# A nanobody against a SiaC family phosphoprotein: substitutions at the interface

The target is a SiaC family regulatory phosphoprotein domain-containing protein from Cytophagales.

Target sequence: MKSLLIEQSNDTPLISFDIEQNKFEIKGESYSDDANYFYEPVLEWLRRFLKNNQEPLTFNFYLVYFNTSSSSVFFQILEMLDKYNNEIPVEVNWYARPMDMDIYEEGEEFQNDFKSLPLNVKYKQSA

Starting nanobody sequence: QVQLQESGGGLVQPGGSLRLSCAASGTKIRLNIMGWYRQAPGKERELVASIFVDGDAVYAESVEGRFTISRDNVKNTLYLQMNSLKPEDTAMYYCRDHFGKSWGQGTQVTVSS

In silico complex, binder last:
């Protein structure tokens, strides 16, 4: 199974799931009105990866902005990670830019939704 | 401009096979993430299969083991081989260019006895 890299576009973020470095990131802006179609292959990739993986993993969100459709996708990702964490340790880090209370609060809402998942909500030290 | 033209749909009995083709112009499928989606009446369009730039593929759970996505980089054509077709596979099938957010016009697949 190969690592997944999708470069950032105008309205879709960087997707970088690096198996070899154990570095899983979604970074940037996610506001496509096409979000469901953009993310479907990403979700299927992650589903296949988690089914076959036996190693602990670290998953990081570095979001600047996202819409409701993307939020629904992020919820699905967190559901998969929460289920995986029942058997194998997962750490999730949710980074907000300095002073970005909206992104920080969105992370806290996810944290409340997934109380068993180690989901750390943080302000990023520098952009 | 990206243009995607699907073909190969039709009427087939349960258990039968079809091969869909998507001829692409204005994009190189070898350098793109390409996919097949389908839409049944009254339902949303859903992913069937996608092929990444490196040739790795993912499949919807409902079609895994029965369908195979592939591409011919010389003809710039995407394929979907559909085996063991079921009535539930009846839908309009669409080719998608992931980066260009482009769709073809669709090709109808009908599976009925």
């Amino acid at each position: 199974m190969k690592s997944l890299l999708i470069e950032q576009s105008n309205d879709t973020p960087l997707i970088s799931f690096d198996i070899e470095q154990n570095k899983f990131e979604i970074k940037g802006e996610s506001y496509s009105d096409d979000a469901n179609y953009f993310y479907e292959p990403v979700l299927e990739w992650l589903r296949r990866f988690l089914k076959n993986n036996q190693e602990p993993l670290t998953f990081n969100f570095y979001l600047v902005y996202f819409n409701t459709s993307s939020s629904s996708v992020f919820f699905q990702i967190l559901e998969m990670l929460d289920k995986y964490n029942n058997e194998i340790p997962v750490e999730v880090n949710w980074y907000a830019r300095p002073m970005d209370m909206d992104i920080y609060e969105e992370g806290e809402e996810f944290q409340n939704d997934f109380k068993s998942l180690p989901l750390n909500v943080k302000y990023k030290q520098s952009a | 401009q990206v243009q995607l033209q699907e073909s190969g749909g039709g009427l087939v009995q349960p258990g039968g096979s079809l091969r869909l083709s998507c001829a692409a112009s204005g994009t190189k499928i070898r350098l793109n993430i390409m996919g097949w989606y389908r839409q049944a009446p009254g339902k949303e369009r859903e992913l069937v299969a996608s092929i990444f730039v490196d040739g790795d593929a993912v499949y919807a759970e409902s079609v895994e083991g029965r369908f195979t996505i592939s591409r011919d980089n010389v003809k710039n054509t995407l394929y979907l081989q559909m085996n063991s077709l079921k009535p539930e596979d009846t839908a309009m099938y669409y080719c998608r260019d992931h980066f260009g957010k482009s769709w073809g016009q669709g090709t109808q697949v009908t599976v009925s006895s």

Structures and outcomes alike are computed: a structure prediction model, not a laboratory assay, stands behind every verdict below.

## 1. Histidine 98 to tryptophan

The first design replaced histidine 98 with tryptophan in CDR3 of the nanobody, counting residues sequentially along the chain. By the model, it was far less likely to bind than the parent sequence, which at this point was the starting nanobody. In the parent, His98 lay against Phe38 and Pro41 of the target. With tryptophan, the model could no longer place the nanobody reliably, so no replacement contacts can be described. Tryptophan is much larger than histidine, and its bulk was probably more than this site could take. The parent kept His98.

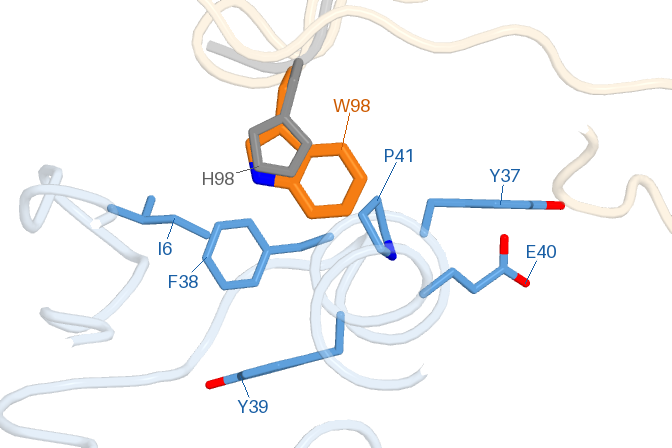
Histidine 98 to tryptophan, with the old side chain in gray, the new one in orange and target residues, including Phe38 and Pro41, in blue. Throughout, dashed lines are the polar contacts of just the one model drawn; the description keeps to bonds found in a majority of the models.

## 2. Lysine 101 to asparagine

This design changed lysine 101 to asparagine, also in CDR3. The calculation strongly disfavored it against the unchanged parent sequence. Lys101 had formed a salt bridge with Asp11 of the target. Asparagine is polar but uncharged, so it could not have kept that pairing, and the loss of charge is the likeliest reason for the fall. The model offered no dependable arrangement of the two proteins from which to read new contacts. Lys101 stayed in the parent.

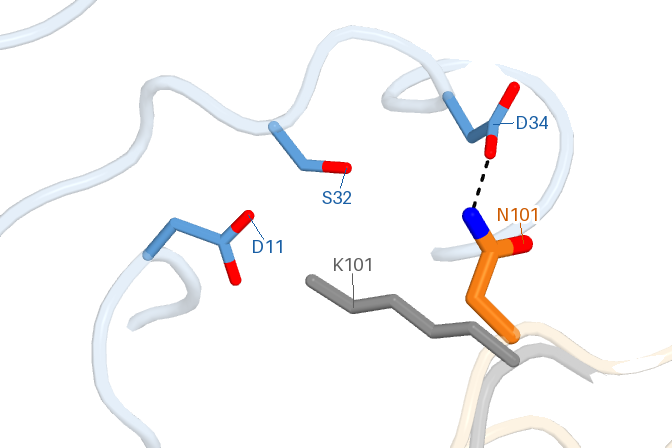
Lysine 101 to asparagine, shown with target residues Asp11, Ser32 and Asp34.

## 3. Phenylalanine 52 to tyrosine, with arginine 96 to lysine

Two substitutions were made together here: phenylalanine 52 to tyrosine in CDR2 and arginine 96 to lysine in CDR3. Predicted affinity was much lower than for the parent sequence. In the parent, Phe52 sat among Leu4, Pro41 and Trp45 of the target, while Arg96 formed a salt bridge with target Asp34 and lay against target Tyr37. Both replacements were conservative, one adding a hydroxyl to an aromatic ring and the other keeping a positive charge, yet the binding pose was lost from the prediction. Because the two were changed at once, the damage cannot be assigned to either. Neither was carried forward.

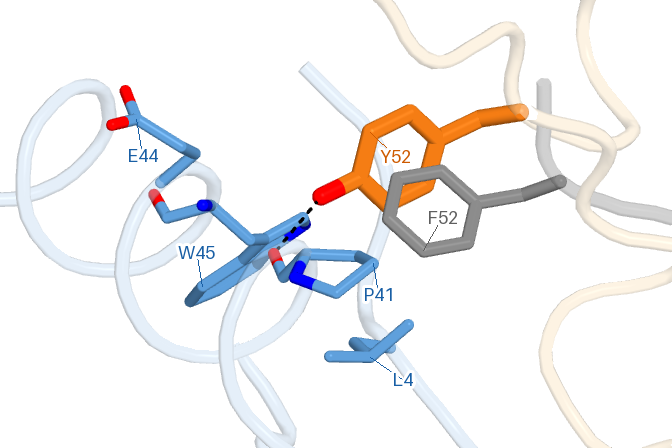
Phenylalanine 52 to tyrosine, shown with target residues Leu4, Pro41, Glu44 and Trp45.

## 4. Phenylalanine 52 to tryptophan

Here phenylalanine 52 alone was changed, to tryptophan. Computed binding went down sharply relative to the parent sequence. Phe52 had made hydrophobic contact with target residues Leu4, Pro41 and Trp45, and tryptophan is also aromatic and largely hydrophobic. What differs most is size, so the larger ring system may not have fitted where phenylalanine did. The model could not commit to a binding arrangement, which leaves that explanation an inference. The parent retained Phe52.

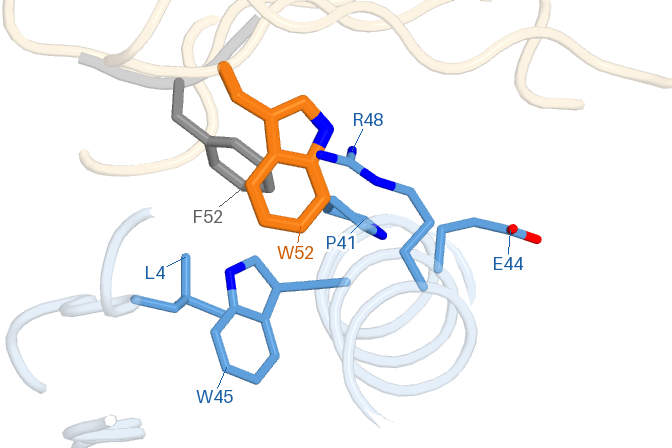
Phenylalanine 52 to tryptophan, shown with target residues Leu4, Pro41, Glu44, Trp45 and Arg48.

## 5. Aspartate 54 to threonine, with arginine 96 to histidine

This design paired aspartate 54 to threonine in CDR2 with arginine 96 to histidine in CDR3. It was predicted to bind far more weakly than the parent sequence. Asp54 had only brushed Lys2 of the target, whereas Arg96 held its salt bridge with target Asp34 and its contact with target Tyr37. Histidine is a less dependable positive charge than arginine, which may have weakened the pairing with Asp34. Still, the substitutions were tested together and no trustworthy pose emerged, so their effects cannot be separated. Both original residues remained.

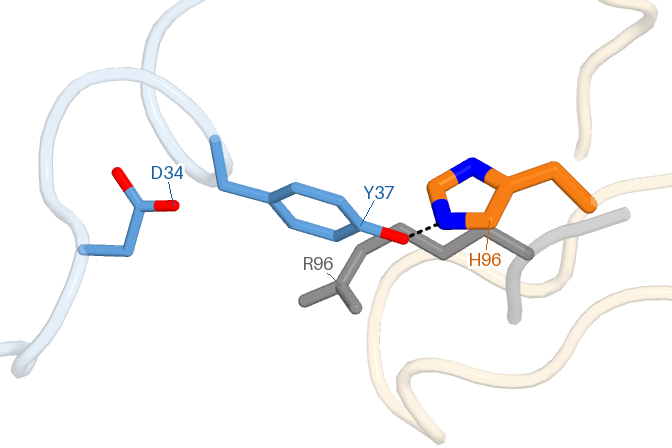
Arginine 96 to histidine, shown with target residues Asp34 and Tyr37.

## 6. Aspartate 56 to tryptophan

Aspartate 56, in CDR2, was replaced by tryptophan. By the model, this design was much less likely to bind than the parent sequence. Asp56 had formed a salt bridge with Arg48 of the target. Tryptophan has no negative charge to offer that arginine, and it is far bulkier than aspartate; either property could account for the result. The prediction gave no firm docking from which to choose between them. Asp56 was kept.

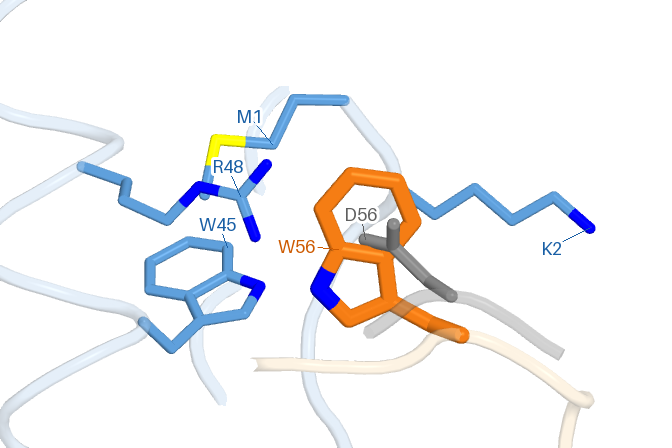
Aspartate 56 to tryptophan, shown with target residues Met1, Lys2, Trp45 and Arg48.

## 7. Aspartate 54 to asparagine

In this design aspartate 54 became asparagine, a residue of nearly the same size without the charge. The calculation favored it over the parent sequence by a plain margin, and Asn54 was carried forward. Asp54 had made only marginal contact with target Lys2. Asn54 formed a hydrogen bond to Lys2 through its own backbone, and its side chain formed another to the backbone of target Ser3. Nearby, the side chain of Asp56 gained a hydrogen bond to the backbone of Lys2. The neutral amide apparently suited this stretch of target backbone better than the carboxylate.

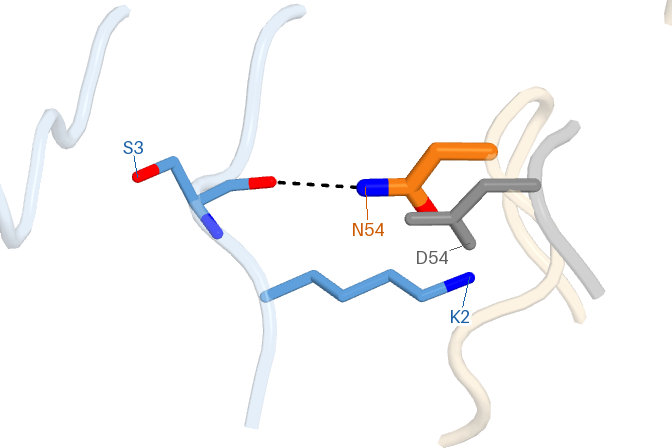
Aspartate 54 to asparagine, shown with target residues Lys2 and Ser3.

## 8. Phenylalanine 52 to tryptophan, with asparagine 54 to glutamate

Two CDR2 substitutions were combined: phenylalanine 52 to tryptophan again, now in the new parent sequence, and asparagine 54 to glutamate. Predicted affinity was far lower than the parent's. Phe52 still contacted Leu4, Pro41 and Trp45 of the target in that parent, and Asn54 supplied the hydrogen bonds to Lys2 and Ser3. Neither set of contacts could be followed into the new design, for which the model found no convincing pose. Tryptophan 52 had already been strongly disfavored alone in the earlier parent, so this result says little about glutamate 54. The parent was unchanged.

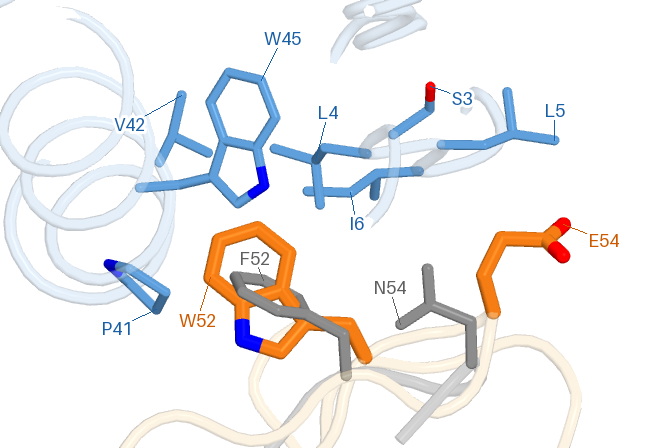
Phenylalanine 52 to tryptophan and asparagine 54 to glutamate, shown with target residues including Ser3, Leu4, Pro41 and Trp45.

## 9. Alanine 57 to leucine

Alanine 57, in CDR2, was changed to leucine. The design was predicted to bind much more weakly than the parent sequence. Ala57 contributed a hydrogen bond to target Arg48 through its backbone rather than its side chain. Leucine could in principle offer the same backbone, but its side chain is considerably larger, and that added bulk may have disturbed the local fit. With no reliable complex predicted, the fate of the hydrogen bond is unknown. Ala57 was retained.

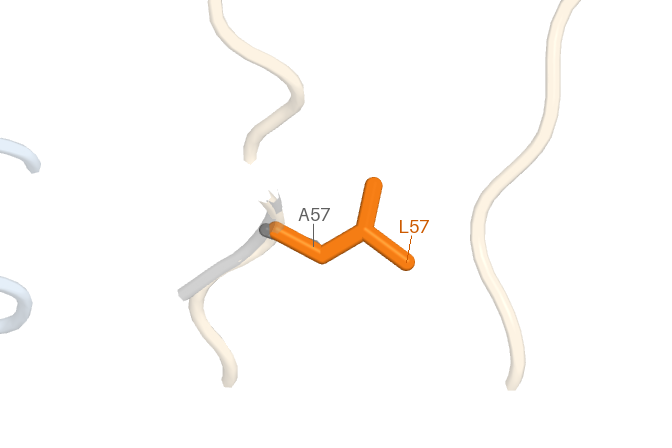
Alanine 57 to leucine, drawn without target residues because none lies close enough.

## 10. Histidine 98 to asparagine

This design returned to CDR3 and changed histidine 98 to asparagine. Computed binding went up by a large margin over the parent sequence, and Asn98 was carried forward. His98 had rested against target Phe38; Asn98 kept that contact and added a side-chain hydrogen bond to the Phe38 backbone. Elsewhere, Arg96 lay against target Tyr37 and Lys101 against target Asp34, contacts not listed for the immediate parent, while Leu47 lost its contact with target Pro41. A compact polar side chain seems well matched to the exposed backbone at Phe38.

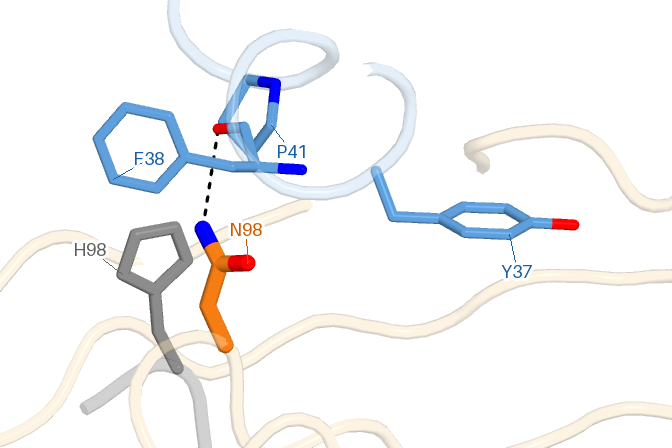
Histidine 98 to asparagine, shown with target residues Tyr37, Phe38 and Pro41.

## 11. Asparagine 98 to glycine

The new asparagine 98 was replaced by glycine. This design was plainly disfavored against the parent sequence, though the model still placed it on the target. Asn98 had touched Phe38 of the target and hydrogen-bonded to its backbone; Gly98 made no lasting contact. Leu47 recovered its contact with target Pro41, but this evidently did not compensate. Glycine has no side chain with which to make either interaction, which fits the predicted loss. Asn98 stayed.

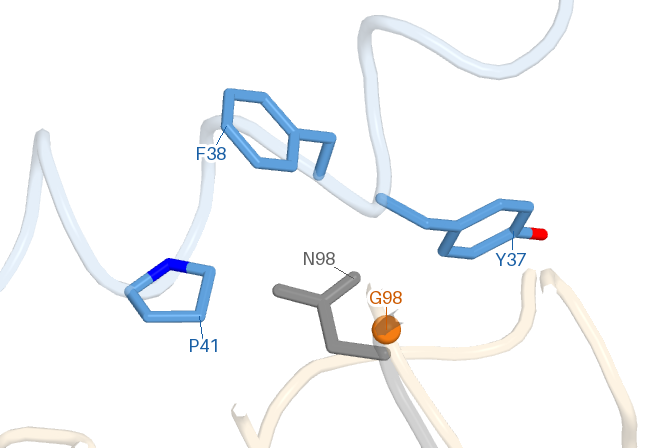
Asparagine 98 to glycine, shown with target residues Tyr37, Phe38 and Pro41.

## 12. Tyrosine 59 to phenylalanine, with asparagine 98 to tyrosine

Tyrosine 59 in CDR2 became phenylalanine, and asparagine 98 became tyrosine. By the model, the pair was less likely to bind than the parent sequence. Residue 59 stayed at the fringe of target Glu44 before and after. Tyr98 reached target Tyr37 and Pro41 but gave up the contact and hydrogen bond to Phe38. The nanobody's own Tyr37 also exchanged its hydrogen bond to the backbone of target Tyr37 for one to target Glu40. The loss at Phe38 is a plausible cause, although the joint test does not prove it. Neither substitution was kept.

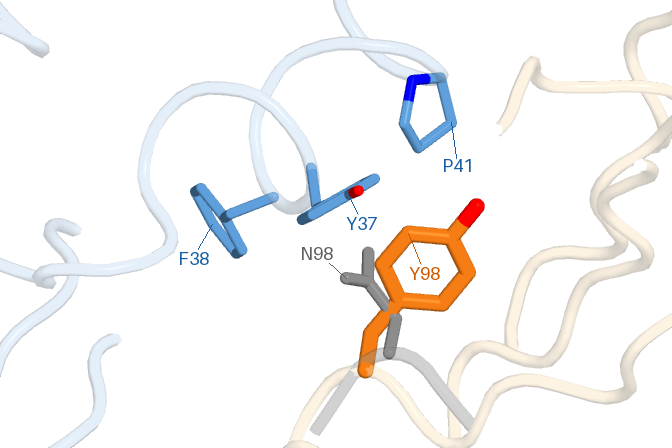
Asparagine 98 to tyrosine, shown with target residues Tyr37, Phe38 and Pro41.

## 13. Isoleucine 33 to valine

Isoleucine 33, in CDR1, was changed to valine. Predicted affinity was essentially level with that of the parent sequence. Both side chains made hydrophobic contact with target Ile6, and the only listed loss was the contact between Lys101 and target Asp34. Valine is slightly smaller but equally nonpolar, which probably explains why so little changed. The substitution was not carried forward, so the parent still had Ile33.

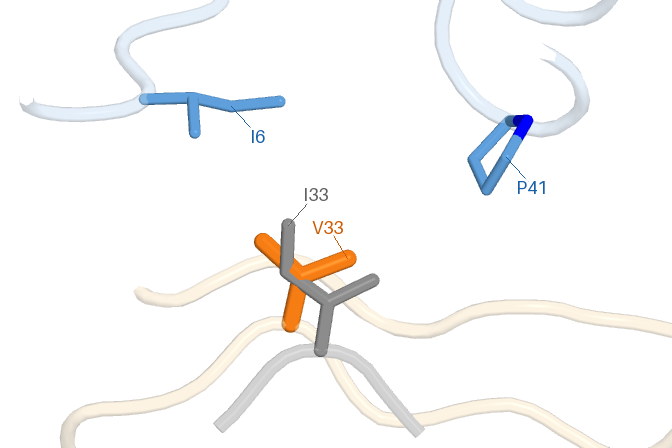
Isoleucine 33 to valine, shown with target residues Ile6 and Pro41.

## 14. Alanine 57 to proline

This design put proline in place of alanine 57. The calculation neither favored nor disfavored it to any meaningful degree against the parent sequence. The backbone hydrogen bond from residue 57 to target Arg48 was present in both. Proline is more compact than leucine, which may be why it was tolerated at a position where leucine was not. Ala57 nevertheless remained in the parent.

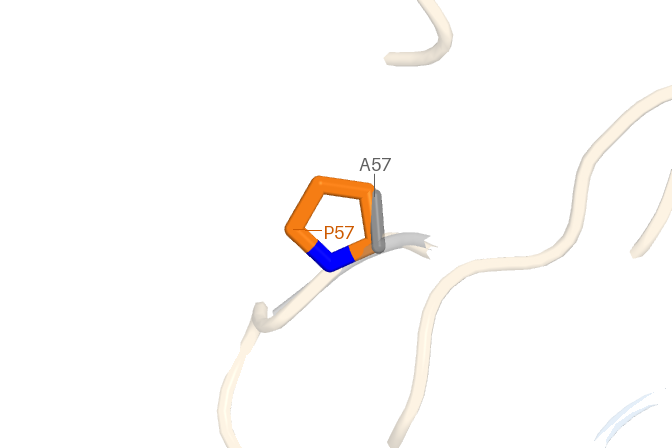
Alanine 57 to proline, drawn without target residues because none lies close enough.

## 15. Arginine 96 to asparagine

Arginine 96 was tested alone, as asparagine. The design was predicted to bind far more weakly than the parent sequence. Arg96 had paired with target Asp34 and lain against target Tyr37; Asn96 held no stable contact. The disturbance spread: Asn98 lost both its interactions with Phe38, and Lys101 its contact with Asp34, while Leu47 gained one with Pro41. Removing the positive charge opposite Asp34 is the likely root of the decline. Arg96 was retained.

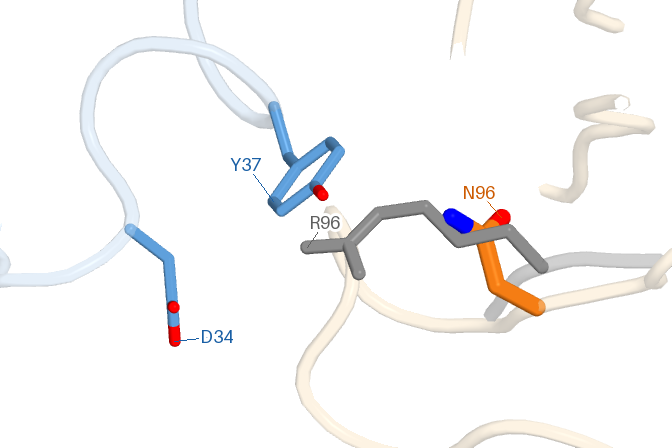
Arginine 96 to asparagine, shown with target residues Asp34 and Tyr37.

## 16. Serine 50 to valine, with arginine 96 to valine

Serine 50 in CDR2 and arginine 96 in CDR3 were both changed to valine. Computed binding fell steeply below that of the parent sequence. Val50 kept the contact Ser50 had made with target Pro41, but Val96 lost the interactions with Asp34 and Tyr37. Phe52 moved from Pro41 and Trp45 to Ile6, and Ile33 lost Ile6. Leu47 gained contact with Pro41 and a backbone hydrogen bond to Glu40. An uncharged residue 96 had already been strongly disfavored alone, so its loss may explain much of this result; the part played by Val50 is unresolved. Both original residues stayed.

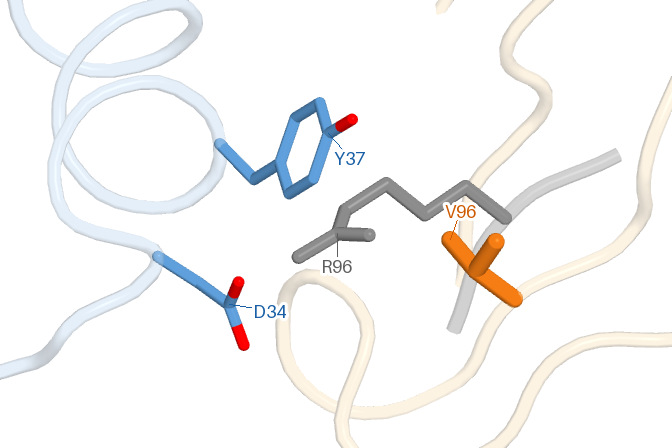
Arginine 96 to valine, shown with target residues Asp34 and Tyr37.

## 17. Isoleucine 33 to valine, with phenylalanine 99 to glutamine

This design combined isoleucine 33 to valine in CDR1 with phenylalanine 99 to glutamine in CDR3. It was plainly more likely to bind than the parent sequence, by the model, and both substitutions were carried forward. Val33 touched target Ile6 and also Pro41, whereas Gln99 only grazed Ile6, which Phe99 had contacted more fully. Valine 33 alone had made no real difference in the same parent, so the gain appears to need glutamine 99, by itself or in combination. The contacts do not show why glutamine helped.

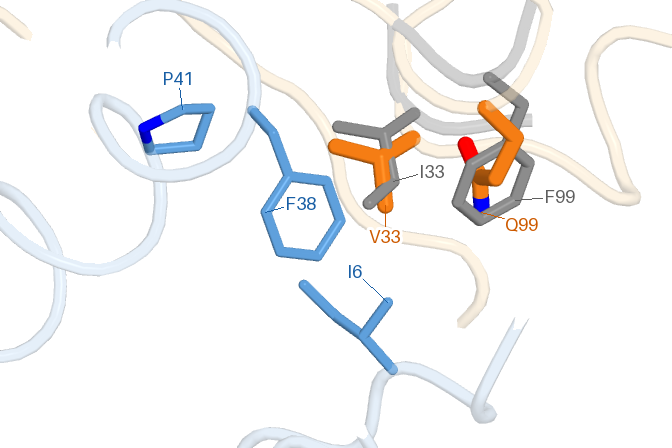
Isoleucine 33 to valine and phenylalanine 99 to glutamine, shown with target residues Ile6, Phe38 and Pro41.

## The final sequence

The design from the seventeenth trial was the overall best, and the model favored it over the starting nanobody by a large margin. It differed by four substitutions: isoleucine 33 to valine, aspartate 54 to asparagine, histidine 98 to asparagine and phenylalanine 99 to glutamine.

Final nanobody sequence: QVQLQESGGGLVQPGGSLRLSCAASGTKIRLNVMGWYRQAPGKERELVASIFVNGDAVYAESVEGRFTISRDNVKNTLYLQMNSLKPEDTAMYYCRDNQGKSWGQGTQVTVSS

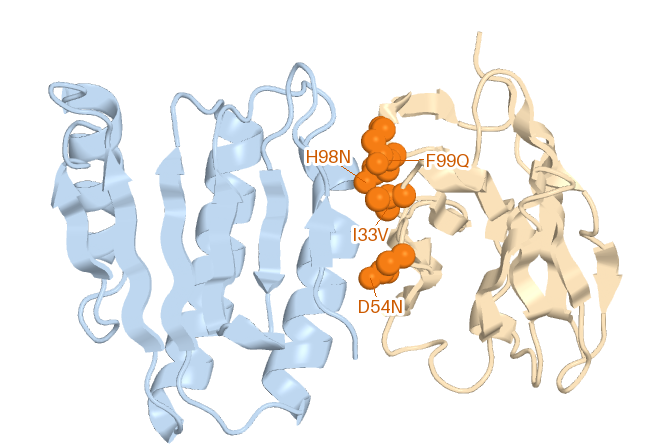
The whole final complex, with the target in pale blue, the nanobody in pale orange and the four changed side chains as orange spheres.

## What this target favors in a binder

The predictions favor a binder that matches charges around a hydrophobic center. At position 96, arginine paired with target Asp34 and contacted target Tyr37; every design that replaced it fell sharply, though only asparagine was tested alone. Lysine 101, opposite Asp11, and aspartate 56, opposite Arg48, also appear to need their charges, on the evidence of one replacement each.

In the hydrophobic center, phenylalanine 52 met Leu4, Pro41 and Trp45. Tryptophan there was strongly disfavored, while tyrosine was tried only alongside a change at Arg96. Position 33 accepted either isoleucine or valine against Ile6. Position 57 favored a compact residue: alanine and proline scored alike, and leucine did badly.

Asparagine was favored where the target exposed backbone, at position 54 near Lys2 and Ser3 and at position 98 beside Phe38. At 98, tryptophan was strongly disfavored against histidine, and glycine fell below asparagine, as did tyrosine in a paired test. Glutamine 99 accompanied a gain that valine 33 did not produce alone, but its own contribution remains unmeasured.

Tyr37, Arg45, Leu47, Val58 and Trp103 of the nanobody also contacted the target, but were never substituted, so their importance is untested. Overall, the predictions advise against removing paired charges or adding bulk at positions 52, 57 and 98.